The target, the putative acyl carrier protein IacP from Tautonia, poses a problem of mixed chemistry. Its short helices and loops place aliphatic side chains right beside carboxylates, so a binder must cover greasy surface without stranding charges away from water. The binder here is a nanobody, numbered sequentially along its chain, as is the target. Every structure and outcome below is a computed prediction, and none comes from an experiment.

Target sequence: MSDQDLLSSVSGAIRSCSEVARDLAIDPHSRLVEDLSLDSLDLVAVMMHLQDEHAIELDLDAVPGFEVVSDLMTELARQVRPRAA

Starting nanobody: EVQLVESGGGLVQPGGSLRLSCAASGRTFSDYVMAWFRQAPGQEREFVAGISRTGSFPLYADSVRGRFTNSRDNSKNTLYLQMNSLRAEDTAVYYCAALDRRNTSNVFDDSGYDYWGQGTLVTVSS

A model of the two together, with the target as the first chain:
Amino acid sequence: MSDQDLLSSVSGAIRSCSEVARDLAIDPHSRLVEDLSLDSLDLVAVMMHLQDEHAIELDLDAVPGFEVVSDLMTELARQVRPRAA
Amino acid sequence: EVQLVESGGGLVQPGGSLRLSCAASGRTFSDYVMAWFRQAPGQEREFVAGISRTGSFPLYADSVRGRFTNSRDNSKNTLYLQMNSLRAEDTAVYYCAALDRRNTSNVFDDSGYDYWGQGTLVTVSS
Repeated sequence: MSDQDLLSSVSGAIRSCSEVARDLAIDPHSRLVEDLSLDSLDLVAVMMHLQDEHAIELDLDAVPGFEVVSDLMTELARQVRPRAA
Repeated sequence: EVQLVESGGGLVQPGGSLRLSCAASGRTFSDYVMAWFRQAPGQEREFVAGISRTGSFPLYADSVRGRFTNSRDNSKNTLYLQMNSLRAEDTAVYYCAALDRRNTSNVFDDSGYDYWGQGTLVTVSS
């Protein structure tokens, strides 16, 4: 997936899991808590959405370390890209 | 700086229902992710249900999904757990717990939660 595809997928998941974030601008530097008002459970919901969308398993133990949207993009890329032939 | 008090526990027959409440006192209930955990005798404390700060996203353990409904009323500083179709294996002490919005601990792990109630006993028995 390209970086644009990763951003589009992560942004879509964020908007589907948070009414507050639905109308906000989202870019890779957007801060999950401070800018998008996502709490720890919102982030679990986003990760579960991405797991279903891509039919993968994401590392939920990594969630405590996420600060910005690009952290989610990196985790998504790690799980989808290592399987490419 | 948040105090949590559970209520609504009791004895109920299998297939019955109970509604638990968790009253919060202190500042800014709406800044906390809220969760229910339970601990049966001889077992580890386990996650039952969580709910986002606004109440818009409830999350459930697989063992209770479809039977329990987690909700909150931020105007009343109260968290609720509606428990339906109760089974003997639901017998446990139920705790409410609060996680500050800036605390990024794993929501499934009890060790990361900032505040705890004292618990309320639910017994499901014939």

In the starting model, the nanobody's Val33 (CDR1), Phe57 and Leu59 (CDR2), and Val107 (CDR3) surround target Leu41, while its Arg53 pairs with target Asp39. This design is the first baseline, the best so far, on which each mutant is built and against which it is compared.

## Mutant 1: S105A

S105A, in CDR3, scores level with the baseline and is not kept. Serine and alanine both only graze target Ser40 and Pro64, so the hydroxyl appears dispensable.

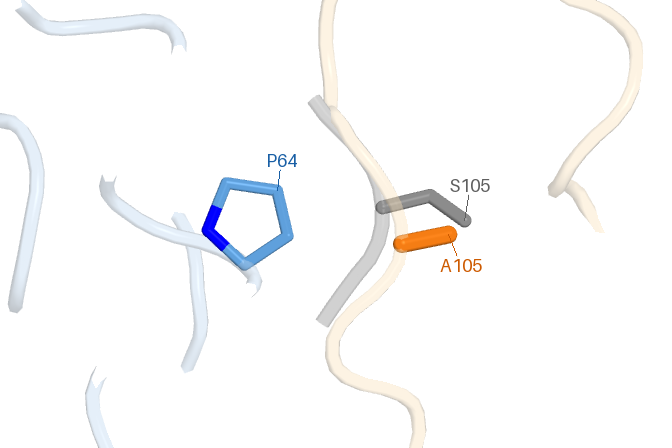
S105A near target Pro64, with the old side chain gray, the new one orange and target residues blue. Only one of the repeated predictions is pictured each time, with dashes for its possible hydrogen bonds; the text goes by what most predictions agree on, which may be fewer bonds.

## Mutant 2: R101I, N103Q

The CDR3 pair R101I and N103Q makes no clear difference and is set aside. Ile101 rests on target Asp39, which the arginine only brushed, and Gln103 preserves the backbone hydrogen bond to target Ser40. Binder Thr104 gains contacts, but Arg53 loses its salt bridge, perhaps cancelling the benefit.

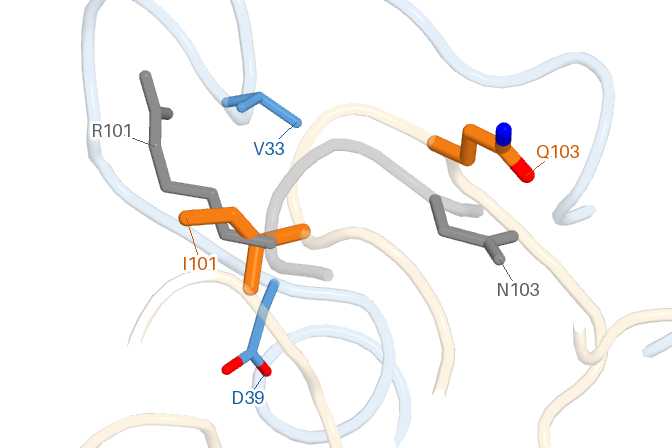
R101I and N103Q, with target Val33 and Asp39.

## Mutant 3: L59S, N103S

Together, L59S in CDR2 and N103S in CDR3 underperform in silico. Leu59 covered target Leu41 and Met48, and Asn103 bonded to target Ser40 through its backbone. The mutant has no reliable pose. Lost hydrophobic cover is a plausible cause, though the mutations cannot be separated.

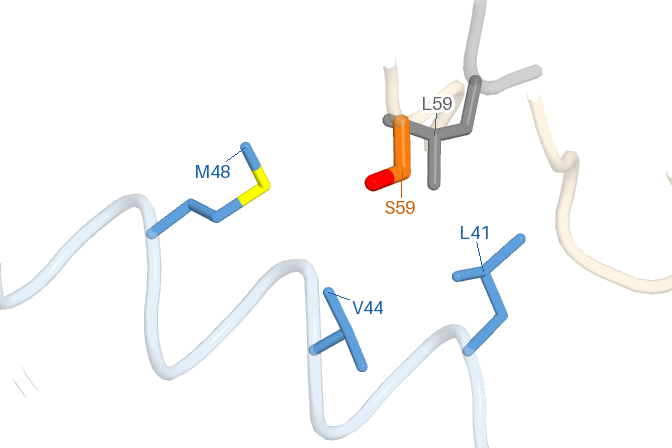
L59S, with target Leu41, Val44 and Met48.

## Mutant 4: F57T, F108L

F57T in CDR2 with F108L in CDR3 ties the baseline, which stays. Phe57 lay against target Leu41 and Ala45; threonine keeps Leu41 and hydrogen-bonds to target Asp42 and the Cys17 backbone. Leu108 touches target Val44 as phenylalanine did. Polar bonds may compensate for the missing ring.

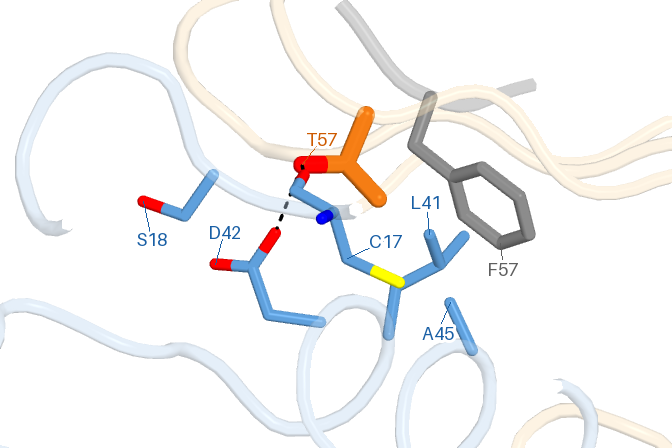
F57T among target Cys17, Leu41, Asp42 and Ala45.

## Mutant 5: G50H

The calculation strongly disfavors G50H, in CDR2. Gly50 sits at the fringe of target Leu41, and with histidine no dependable pose emerges. There is probably too little room for a ring.

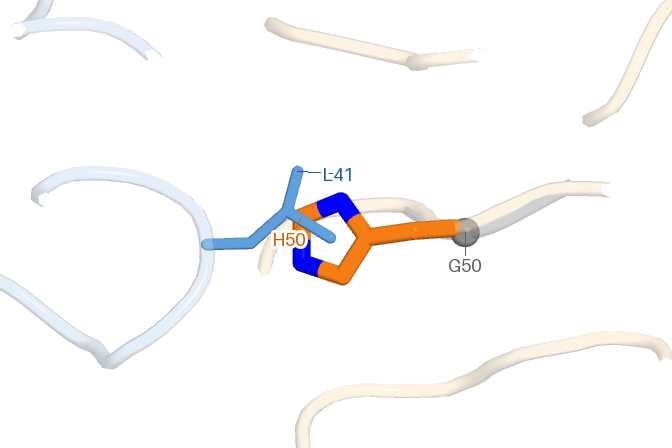
G50H laid onto the earlier design's pose, beside target Leu41.

## Mutant 6: L59D, L99I

Combining L59D in CDR2 with L99I in CDR3 scores far below the baseline. The complex cannot be placed with confidence. Leu99 scarcely reached target Ser40, whereas Leu59 covered target Leu41 and Met48, so a carboxylate facing that nonpolar patch is the likelier culprit, though it is not tested alone.

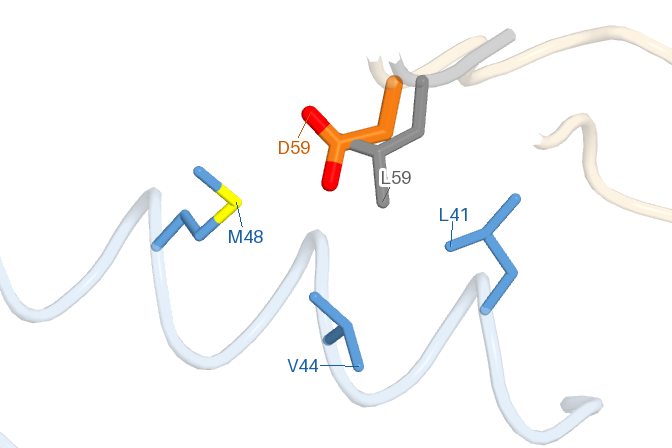
L59D, with target Leu41, Val44 and Met48.

## Mutant 7: T104L

T104L, in CDR3, outperforms the baseline in silico by a wide margin and replaces it. Threonine touched target Pro64 and hydrogen-bonded to its backbone. Leucine instead nestles among target Leu32, Val33, Asp39, Leu43 and Phe66, and filling this largely hydrophobic pocket seems worth much more than the lost bond.

Nearby, binder Arg102 now meets target Val33, and the backbone of binder Ser105 bonds to target Ser40. Binder Leu59 exchanges target Met48 for Val44.

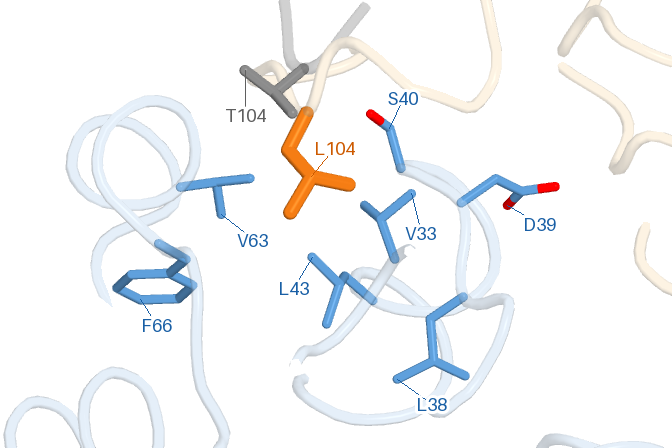
T104L among target Val33, Asp39, Leu43 and Phe66.

## Mutant 8: S52L

S52L, in CDR2, falls far below the new baseline. Serine lightly touches target Asp39, Leu41 and Asp42, and the leucine mutant yields no trustworthy pose. A bulky nonpolar group may crowd the two carboxylates and cut them off from water.

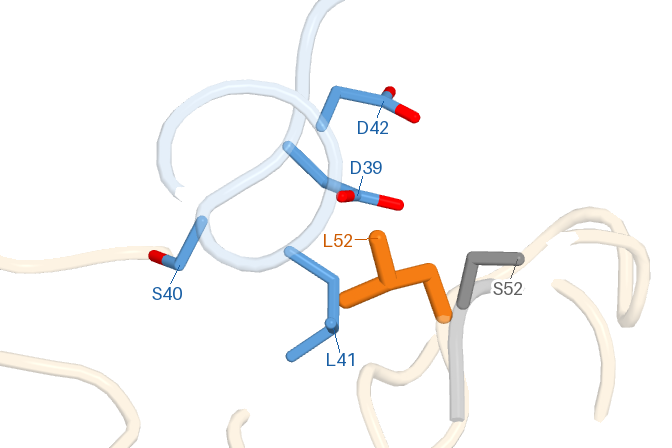
S52L laid onto the earlier design's pose, near target Asp39, Leu41 and Asp42.

## Mutant 9: L59F

The calculation is indifferent to L59F, in CDR2, so leucine stays. Phenylalanine retains target Leu41 and Val44 and adds Leu60, but the nanobody binds in a different modelled pose, so the extra contact is not a simple addition.

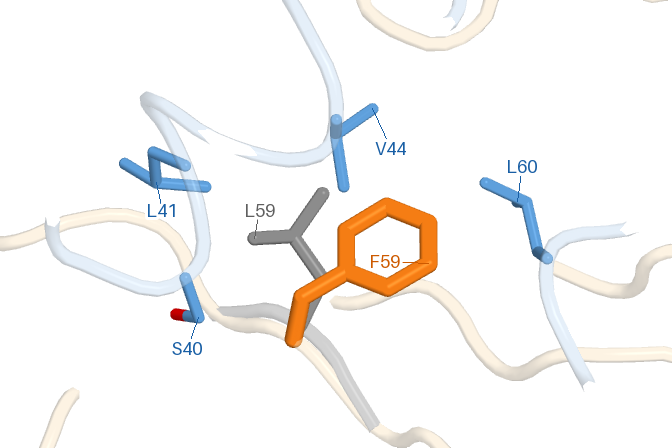
L59F, with the old binder laid onto the new pose, near target Leu41, Val44 and Leu60.

## Mutant 10: L104K, N106I

L104K with N106I, both in CDR3, is heavily disfavored. Lys104 forms a salt bridge with target Glu67 but keeps only target Val33 from leucine's pocket. Ile106 touches target Asp61 and Pro64, giving up asparagine's hydrogen bond to Asp61 and its contact with Leu60. Either mutation could be costly, and the new ion pair does not rescue them.

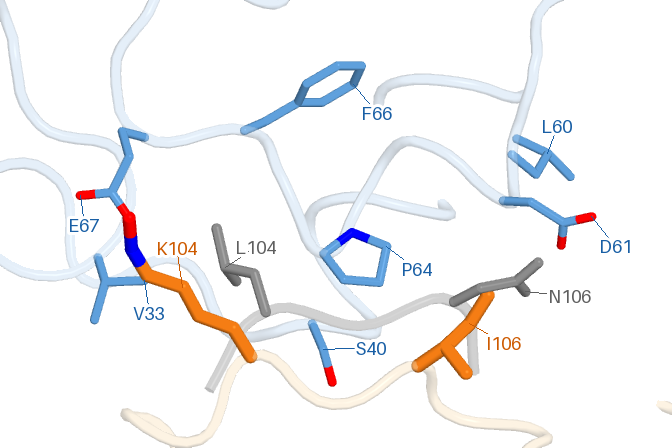
L104K and N106I, with target Val33, Asp61, Pro64, Phe66 and Glu67.

## Mutant 11: L59I

L59I, in CDR2, underperforms in silico. Isoleucine holds target Leu41 but lets go of Val44, and binder Leu104 loses target Leu32. Since the two isomers are similarly hydrophobic, branching close to the backbone may simply fit less well.

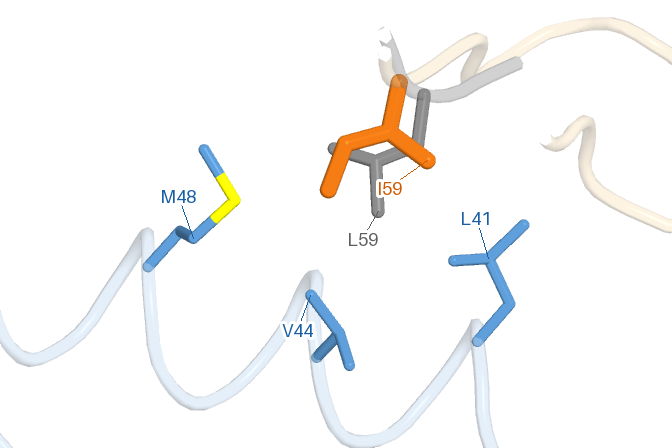
L59I, with target Leu41, Val44 and Met48.

## Mutant 12: R53K, S105A

R53K in CDR2 plus S105A in CDR3 scores above the baseline, and both mutations carry forward. Lysine keeps arginine's salt bridge to target Asp39 and its hydrogen bond to the target Ser37 backbone. It adds a backbone hydrogen bond to Asp39 and a second salt bridge, to target Asp42. Ala105 retains the backbone bond to target Ser40.

S105A alone was neutral, which points toward lysine bridging both carboxylates as the source of the gain, although that comparison used an earlier baseline.

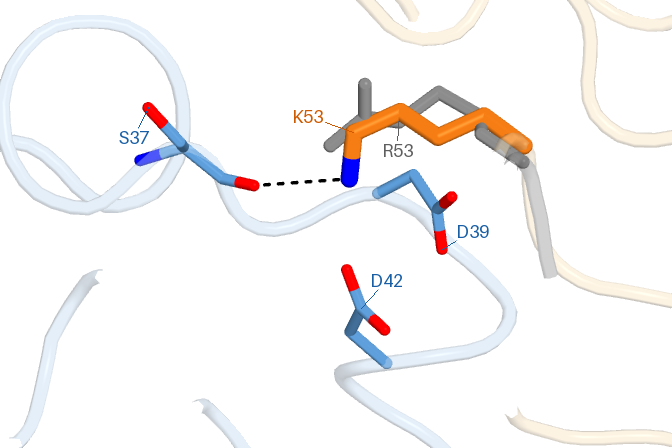
R53K, with target Ser37, Asp39 and Asp42.

## Mutant 13: G50K

G50K, in CDR2, is disfavored by a large margin. Lysine presses on target Leu41, which glycine only skimmed, while binder Lys53 loses its hydrogen bonds to target Ser37 and Asp39. As with histidine, added bulk here seems to disturb the surrounding fit.

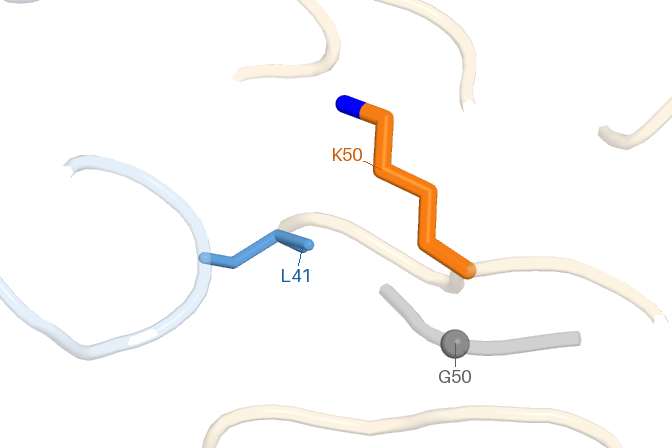
G50K beside target Leu41.

## Mutant 14: F57H

With F57H in CDR2, the prediction hardly moves, and phenylalanine is retained. Histidine keeps target Ala45 and gives up Leu41 and Val44, but leans on target Cys17 and hydrogen-bonds to its backbone. This echoes Thr57, suggesting that a polar bond can offset reduced nonpolar contact.

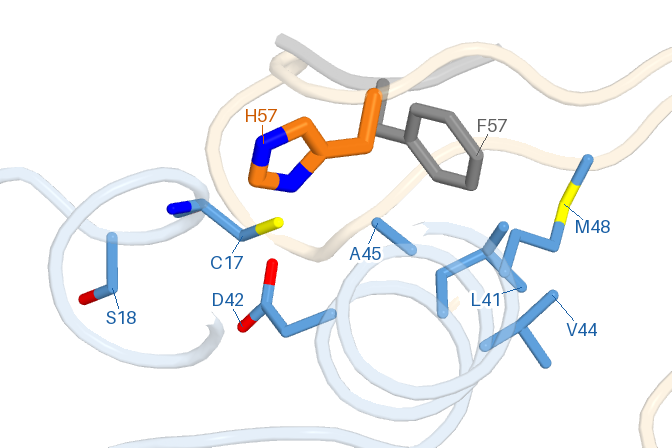
F57H among target Cys17, Leu41, Val44 and Ala45.

## Mutant 15: F57Y, L104A

F57Y in CDR2 and L104A in CDR3 jointly score far below the baseline. Of phenylalanine's partners, Tyr57 keeps only target Ala45. Ala104 touches just target Pro64, leaving leucine's pocket empty. That vacancy probably matters, given the effect of T104L, but tyrosine may share the blame.

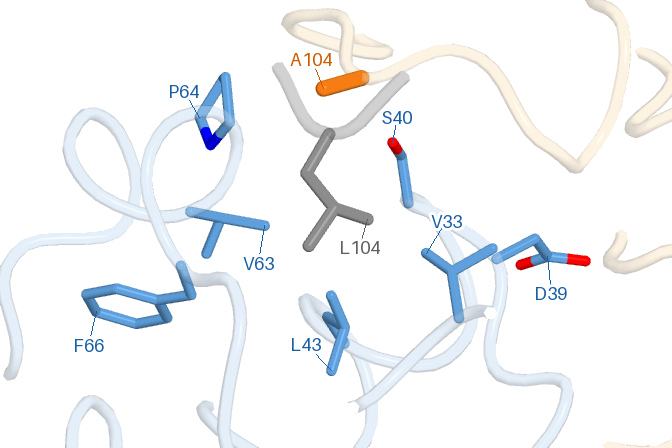
L104A, with target Val33, Leu43, Pro64 and Phe66.

## Mutant 16: I51R, N103E

The calculation disfavors I51R in CDR2 combined with N103E in CDR3. Their own contacts explain little: position 51 still only grazes target Leu41, and position 103 keeps its backbone bond to target Ser40. However, binder Lys53 loses its links to target Ser37 and its salt bridge to Asp39, which may account for the decline.

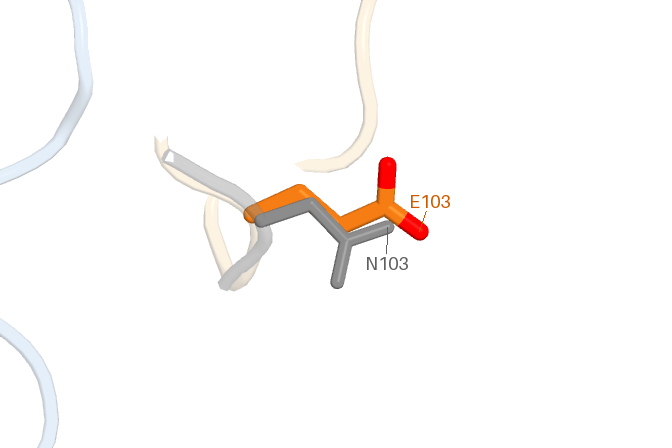
N103E, with no target residue close enough to be drawn.

## Mutant 17: F57L

F57L, in CDR2, scores below the baseline. Leucine keeps target Leu41 and Ala45 but misses Val44, which binder Leu59 also releases, although Val107 and Phe108 pick it up. Leucine may fall short because it offers neither phenylalanine's broad face nor the hydrogen bonds of threonine and histidine.

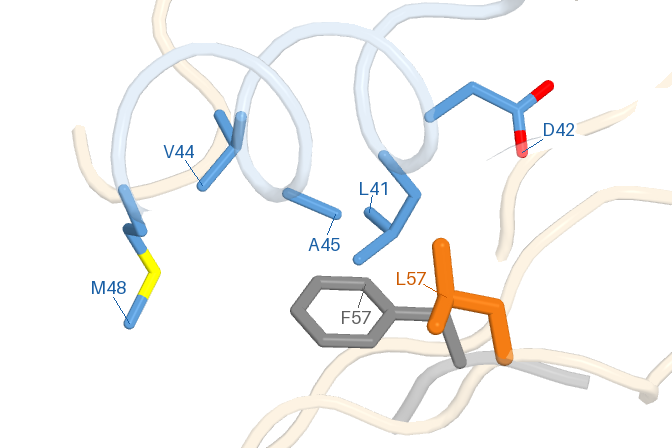
F57L, with target Leu41, Val44 and Ala45.

## The resulting design

The best design overall is mutant 12, which carries R53K, T104L and S105A. It far outperforms the starting nanobody in silico, and its predicted interface is moderately confident.

Final nanobody: EVQLVESGGGLVQPGGSLRLSCAASGRTFSDYVMAWFRQAPGQEREFVAGISKTGSFPLYADSVRGRFTNSRDNSKNTLYLQMNSLRAEDTAVYYCAALDRRNLANVFDDSGYDYWGQGTLVTVSS

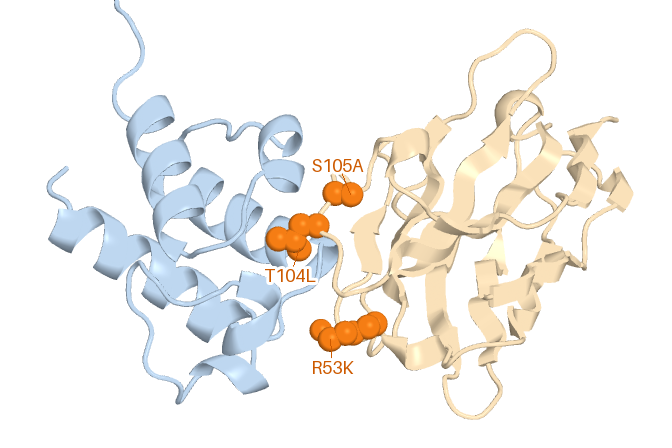
The final complex, with the target pale blue, the binder pale orange and side chains that differ from the start as orange spheres.

## What this target wants

The predictions chiefly favor leucine at binder position 104, filling the pocket lined by target Leu32, Val33, Leu43 and Phe66. At binder position 53 they favor a positive charge, apparently best as a lysine reaching both target Asp39 and Asp42.

Target Leu41 and Val44 call for nonpolar cover. Leucine or phenylalanine serves at binder position 59, and phenylalanine at 57, where a hydrogen-bonding histidine does about as well. The binder's Val33 and Val107 complete the enclosure of Leu41. Binder positions 103 and 105 hold target Ser40 through their backbones and tolerate some side-chain variation, while binder Asn106 supplies a hydrogen bond to target Asp61.

The calculations argue against bulk at binder positions 50 and 52, and against isoleucine at 59 or leucine at 57. Less directly, since the evidence comes from paired mutations, they discourage small polar or acidic residues at 59 and alanine or lysine at 104. A new contact is not enough by itself: the favored designs keep the hydrophobic pocket filled and the target's acidic residues paired.